# Side-chain swaps in a minibinder against an HxlR-type protein

The starting design was a helical minibinder of 63 residues with no reliably predicted position on its target, an HTH hxlR-type domain-containing protein. All structures and the effects of all sequence changes were computed, not measured.

Target sequence: METEQLRRTGDDGDVTRADSLAREIFSGVANKWALLIINVLAEDTLRFTELRAGVGGISHKMLTQTLRGLERDGLVHRTVYPTVPPRVDYHLTEPGQELRATVNGMCAWTRKHLGAIEAARRRFDDQAP

Starting design: MKKMSREEIFEEIDRLHDEYRKKGGDKGIFYAMHLAVLYFEFSQNMISAEETERLLEFFESEL

Each trial altered the baseline, the best design so far. Residues belong to the binder unless identified as the target's.

## Trial 1

The variant with tyrosine 31 to phenylalanine and glutamine 44 to lysine behaved as an improved binder in the prediction. Both sit in helix 2, where Phe31 found no steady partner and Lys44 only grazed target Gly54. These sparse contacts did not explain the gain. Both swaps entered the baseline.

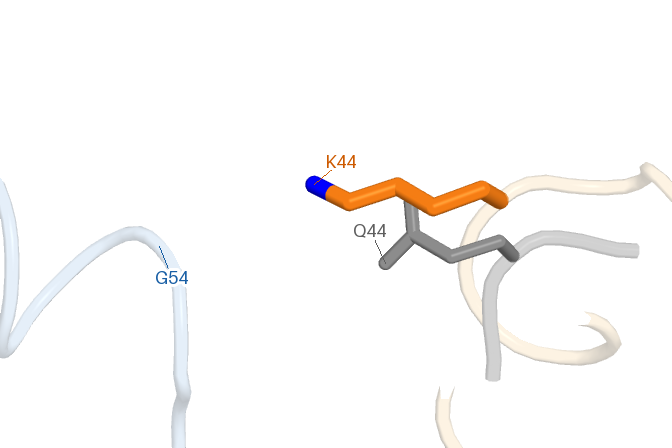
Glutamine 44 to lysine, with the old side chain gray, the new one orange and target Gly54 blue. These views use one predicted model apiece and draw its polar contacts as dashes; the description keeps to bonds found in a majority of the models.

## Trial 2

For phenylalanine 40 to glutamine and isoleucine 47 to aspartate, predicted binding was sharply down. Phe40 had rested against target Leu36, Asn39 and Val40, and the loop residue Ile47 against target Arg111. The variant had no dependable placement, perhaps because polar groups replaced hydrophobic packing, and was discarded.

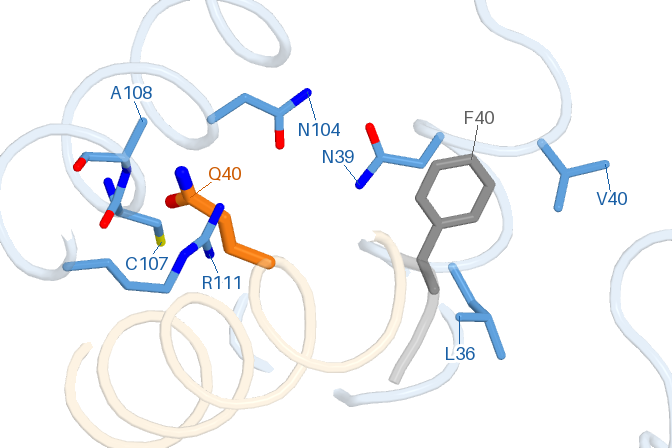
Phenylalanine 40 to glutamine, overlaid on the baseline pose, with target Leu36, Asn39 and Val40.

## Trial 3

The swaps were histidine 17 to isoleucine, arginine 21 to phenylalanine, aspartate 26 to glutamate and histidine 34 to glutamine. The computed verdict was destabilizing for binding. His17 had hydrogen-bonded to the target backbone at Ala30 and Lys32, with Arg21 brushing the surface nearby. Asp26 had paired with target Arg23, and His34 had touched target Cys107 and Thr110. No clear pose emerged, and the baseline stood.

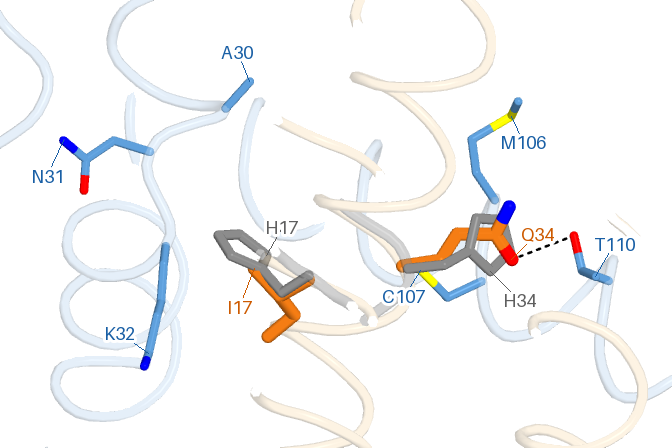
Histidine 34 to glutamine and histidine 17 to isoleucine, with target Ala30, Lys32, Cys107 and Thr110.

## Trial 4

With aspartate 14 to glutamate and phenylalanine 40 to isoleucine, the design was modelled as a severely compromised binder. Asp14 had formed a salt bridge with target Lys32, while Phe40 covered the target's Leu36 patch. The rejected variant kept charge and hydrophobicity yet lacked a settled pose, suggesting that length or shape mattered.

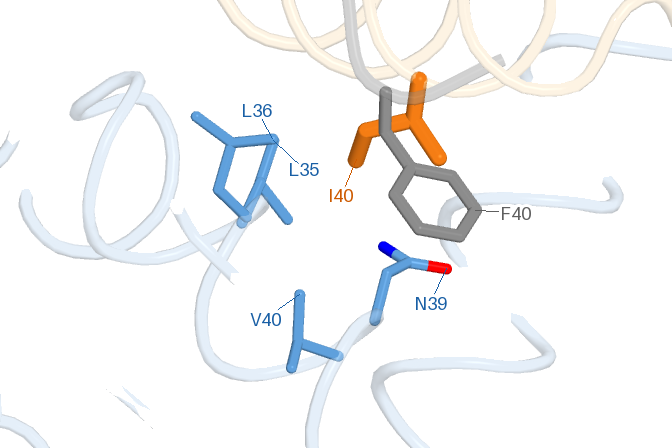
Phenylalanine 40 to isoleucine, with target Leu35, Leu36, Asn39 and Val40.

## Trial 5

For histidine 17 to leucine, aspartate 26 to lysine, phenylalanine 30 to tryptophan and histidine 34 to tryptophan, expected binding was down. The placement became uncertain, and nothing was kept. Leucine cannot make His17's side-chain hydrogen bonds, lysine may have repelled target Arg23, and larger rings may have fitted poorly where Phe30 and His34 had met target Met106, Cys107 and Thr110.

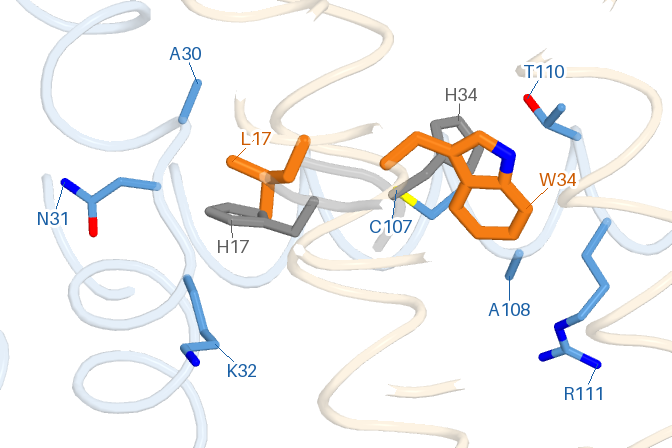
Histidine 34 to tryptophan and histidine 17 to leucine, with target Ala30, Lys32, Cys107 and Thr110.

## Trial 6

Changing tyrosine 39 to arginine and glutamate 41 to lysine was predicted to destabilize binding. Tyr39 had lain against target Lys32 and Leu36, and Glu41 had paired with target Arg111. New positive charges near basic target residues could explain why the pose was unresolved. The baseline remained.

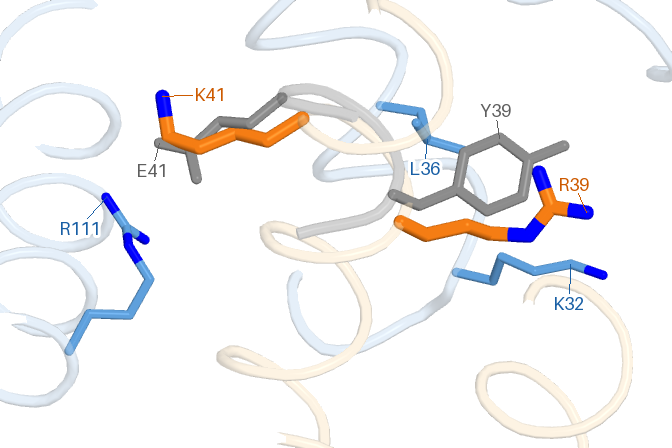
Tyrosine 39 to arginine and glutamate 41 to lysine, with target Lys32, Leu36 and Arg111.

## Trial 7

The variant with methionine 33 to leucine and glutamate 41 to leucine behaved as a much poorer binder in the model. It could not be placed reliably and was dropped. Flexible Met33 had nestled among target Phe26, Ala30 and Leu35, where branched leucine may fit less well, although the charge pairing with target Arg111 was also removed.

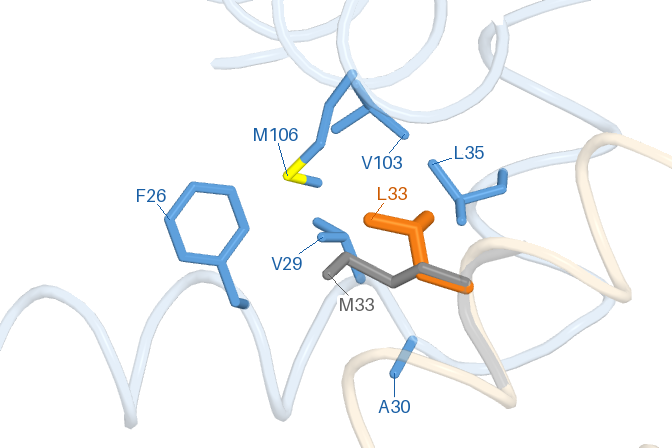
Methionine 33 to leucine, overlaid on the baseline pose, with target Phe26, Ala30 and Leu35.

## Trial 8

For histidine 17 to aspartate and phenylalanine 58 to methionine, predicted binding fell. No firm pose remained, and neither swap was retained. Aspartate cannot ordinarily donate a side-chain hydrogen bond to the target backbone as His17 could, and methionine removed the ring that had leaned on target Leu114.

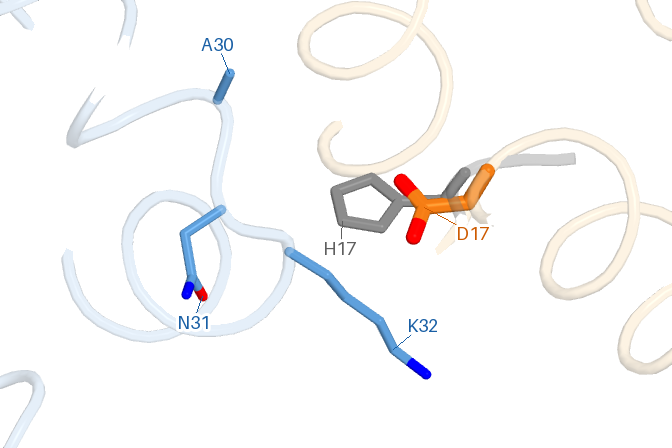
Histidine 17 to aspartate, with target Ala30, Asn31 and Lys32.

## Trial 9

The swaps were arginine 21 to isoleucine, glutamate 41 to aspartate, phenylalanine 58 to tryptophan and glutamate 62 to glutamine. The computed verdict was stabilizing for binding. Ile21 packed against target Ala30, which arginine had only skimmed, and Asp41 preserved the salt bridge to target Arg111. Trp58 stayed on target Leu114 and added a hydrogen bond to target Glu118, while position 62 remained unengaged. Either strengthened contact may have helped, and all four swaps were carried forward.

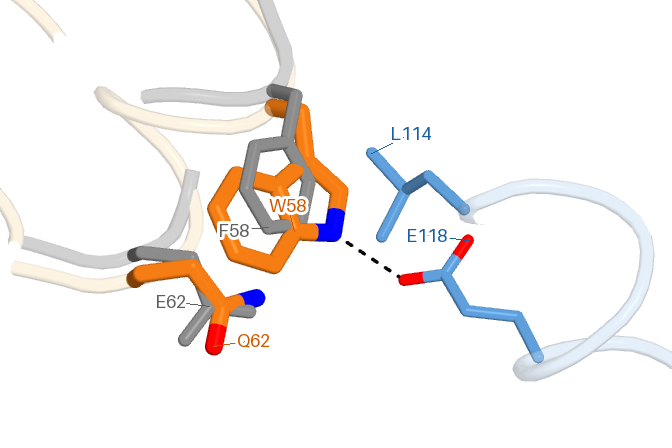
Phenylalanine 58 to tryptophan and glutamate 62 to glutamine, with target Leu114 and Glu118.

## Trial 10

Histidine 34 to asparagine with aspartate 41 to leucine gave a greatly weakened predicted binder. His34 had contacted target Met106 and Cys107 and hydrogen-bonded to target Thr110, while Asp41 paired with target Arg111. Disturbing both holds on this target helix may have cost the variant its defined pose. The baseline stood.

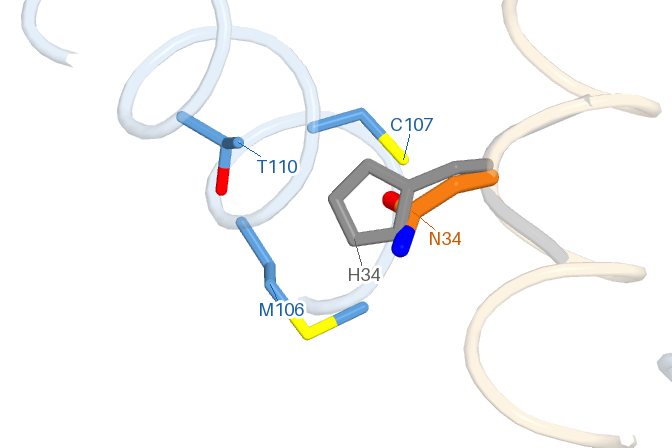
Histidine 34 to asparagine, overlaid on the baseline pose, with target Met106, Cys107 and Thr110.

## Trial 11

For isoleucine 29 to proline, leucine 38 to glutamate, phenylalanine 40 to tryptophan and leucine 55 to tyrosine, modelled binding was steeply down. Ile29 had met target Phe26 and Ser27, and Leu55 had met target Arg111, which Leu38 grazed. Proline may have distorted helix 2, and tryptophan may have crowded the target's Leu36 patch. The variant lacked a credible placement and was set aside.

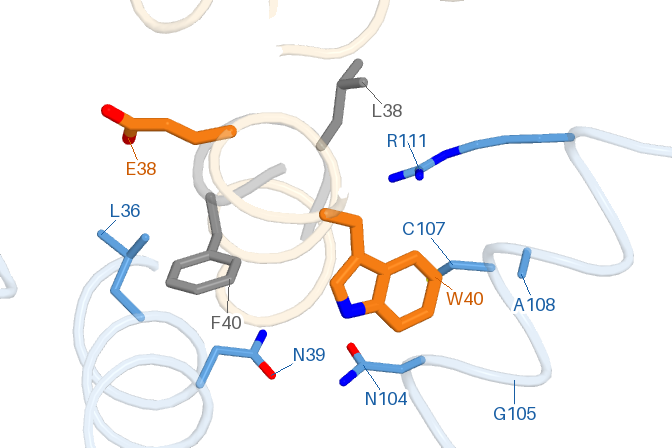
Phenylalanine 40 to tryptophan and leucine 38 to glutamate, overlaid on the baseline pose, with target Leu36, Asn39 and Arg111.

## Trial 12

The swaps were histidine 17 to asparagine, aspartate 26 to tyrosine, histidine 34 to tryptophan and alanine 36 to methionine. The predicted effect was destabilizing for binding. Asn17 kept only the hydrogen bond to target Ala30, and Tyr26 traded the salt bridge with target Arg23 for packing and a hydrogen bond to target Asp19. Trp34 and Met36 newly reached target Arg111 and Lys32, respectively, but Phe40 left target Leu36. The added contacts apparently could not offset the losses, and nothing was kept.

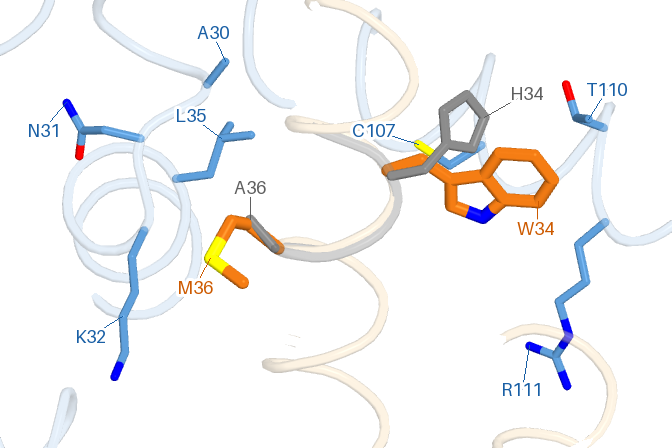
Histidine 34 to tryptophan and alanine 36 to methionine, with target Lys32, Leu35, Cys107 and Arg111.

## Trial 13

The variant with isoleucine 29 to leucine and tryptophan 58 to valine was modelled as a compromised binder. Leu29 kept target Phe26 but exchanged target Ser27 for Ala30. Val58 still touched target Leu114, without the hydrogen bond to target Glu118. Either change could have been responsible, and both were dropped.

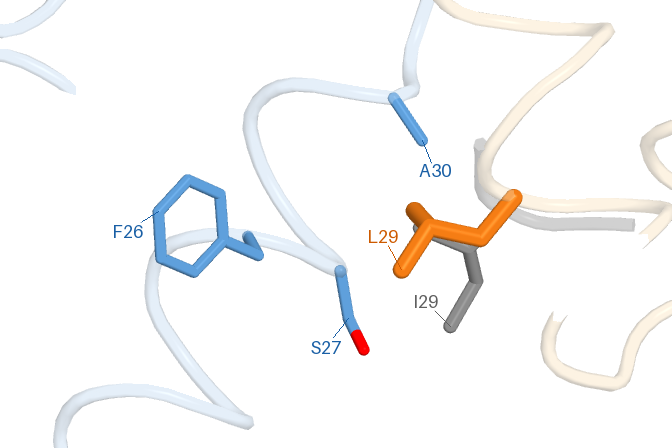
Isoleucine 29 to leucine, with target Phe26, Ser27 and Ala30.

## Trial 14

For methionine 33 to glycine, histidine 34 to tryptophan, tyrosine 39 to glutamine and lysine 44 to tyrosine, expected binding was far down. No trustworthy pose emerged, and the baseline remained. Glycine removed the side chain lying among target Phe26, Ala30 and Leu35 and may have loosened helix 2, while glutamine removed the ring beside target Lys32 and Leu36.

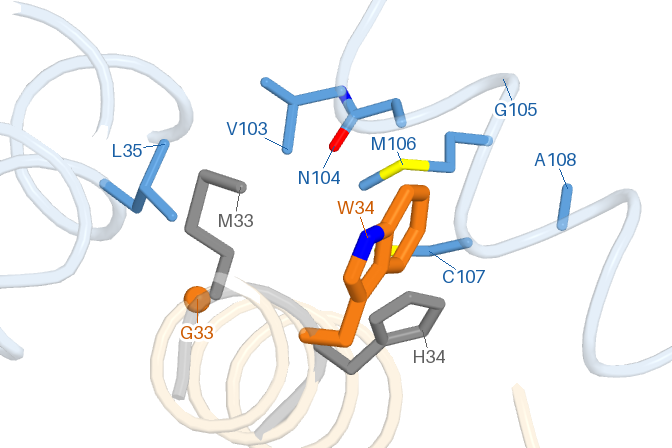
Histidine 34 to tryptophan and methionine 33 to glycine, overlaid on the baseline pose, with target Leu35, Val103, Met106 and Cys107.

## Trial 15

Changing histidine 34 to asparagine and tryptophan 58 to glutamine was computed to stabilize binding. Both positions lost hydrogen bonds: Asn34 simply rested on target Cys107 and Thr110, and Gln58 skimmed target Leu114, Gly115 and Glu118. However, Phe30, Phe31 and Met33 gained packing against target Thr110, Leu114 and Met106, respectively. The smaller side chains perhaps let these neighbors settle closer. Both joined the baseline.

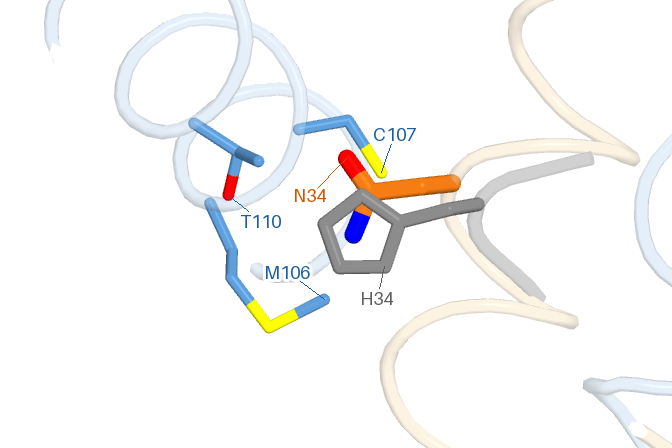
Histidine 34 to asparagine, with target Met106, Cys107 and Thr110.

## Trial 16

Aspartate 14 to leucine, isoleucine 21 to valine, valine 37 to asparagine and arginine 54 to lysine produced a severely compromised binder in the prediction. Asn37 gained hydrogen bonds to target Asn104 and Arg111, but Leu14 touched target Lys32 without a salt bridge, and Val21 and Lys54 had no steady partners. Met33 also lost target Phe26 and Met106, and Tyr39 lost target Lys32. These losses probably dominated, and the variant was discarded.

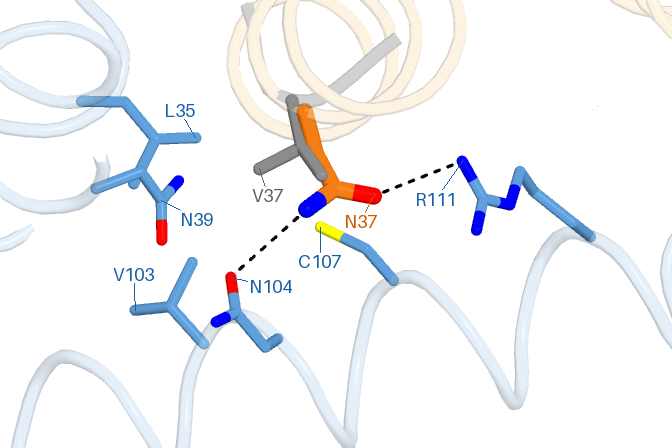
Valine 37 to asparagine, with target Asn104, Cys107 and Arg111.

## Trial 17

For tyrosine 39 to histidine, aspartate 41 to threonine, arginine 54 to leucine and glutamine 58 to histidine, predicted binding dropped sharply. The pose was indeterminate, and the baseline stood. Arg54 and Gln58 had made only glancing contacts, so likelier causes were the smaller ring beside target Lys32 and Leu36 or the uncompensated loss of the salt bridge to target Arg111.

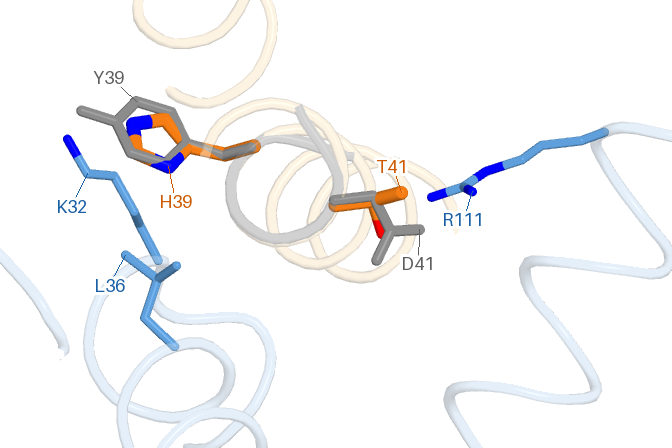
Tyrosine 39 to histidine and aspartate 41 to threonine, overlaid on the baseline pose, with target Lys32, Leu36 and Arg111.

## Trial 18

The swaps were tyrosine 20 to phenylalanine, valine 37 to histidine, aspartate 41 to leucine and threonine 52 to serine. The modelled verdict was stabilizing for binding. His37 kept valine's contact with target Cys107 and added hydrogen bonds to target Asn104 and Arg111, while Leu41 packed against that arginine. Positions 20 and 52 remained unengaged, and Ile21 and Met33 lost target Ala30 and Leu35, respectively. His37 may have compensated for the missing salt bridge, support that earlier Leu41 variants lacked. All four swaps were kept.

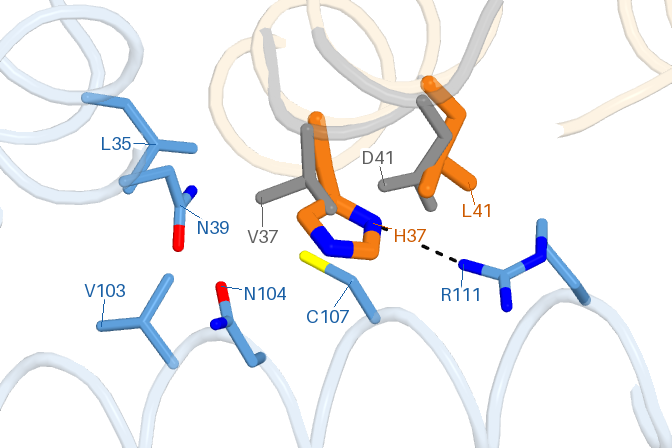
Valine 37 to histidine and aspartate 41 to leucine, with target Asn104, Cys107 and Arg111.

## Trial 19

The variant with asparagine 34 to leucine and glutamine 58 to serine behaved as a much weaker binder in the model. Leu34 still met target Cys107 and Thr110, and Ser58 exchanged packing on target Leu114 for a hydrogen bond to target Glu118. The binder shifted, however, and lost His37's hydrogen bonds and Phe31's contact with target Leu114, which plausibly explained the decline. Neither swap was retained.

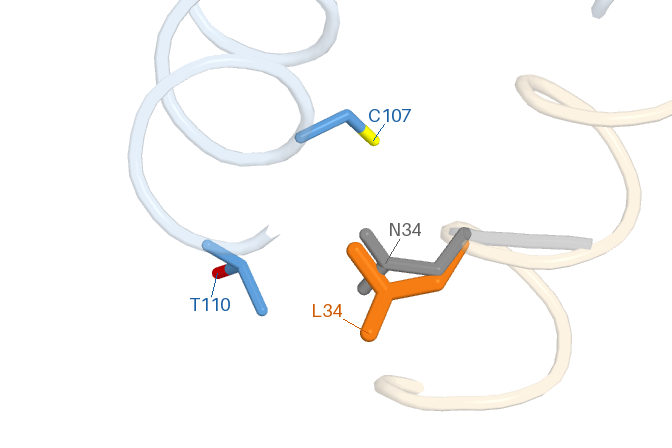
Asparagine 34 to leucine, with target Cys107 and Thr110.

## The final design and the target's preferences

The best design came from trial 18 and was predicted to bind far better than the start, with a confidently modelled interface.

Final design: MKKMSREEIFEEIDRLHDEFIKKGGDKGIFFAMNLAHLYFLFSKNMISAEESERLLEQFESQL

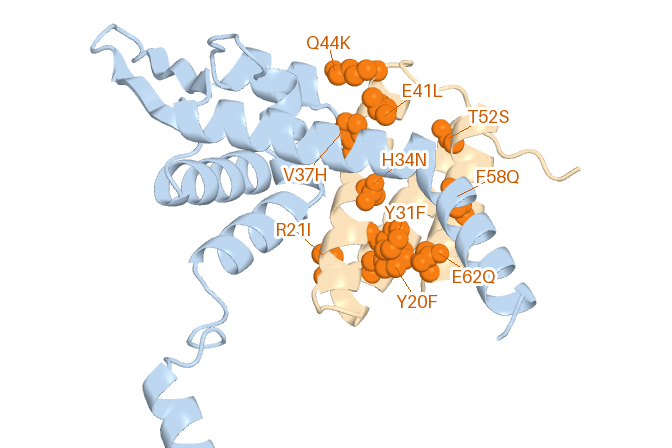
The final complex, with the target pale blue, the binder pale orange and side chains differing from the start as orange spheres.

The predictions favored an interface carried by helix 2, with flexible, hydrophobic Met33 against target Phe26, Ala30, Val103 and Met106, aromatic Tyr39 and Phe40 around target Leu36, and Phe30 and Phe31 on target Thr110 and Leu114. Compact, polar Asn34 suited target Cys107 and Thr110 when accompanied by Gln58. Target Arg111 appeared to need a polar partner, either an acid at position 41 or hydrogen-bonding His37 beside Leu41.

At the edges, the favored designs retained acidic Asp14 and Asp26 opposite target Lys32 and Arg23, and His17 on the backbone of target Ala30. Helix 3 added Leu55 against target Arg111, Gln58 and Phe59 against target Leu114, and a hydrogen bond from Gln62 to target Glu118.

Because swaps always came in groups, individual preferences remain inferences. With that limit, the predictions argued against positive charges facing the target's basic residues, proline or glycine within helix 2, tryptophan or leucine at position 34, and replacing His17, Met33, Tyr39 or Phe40.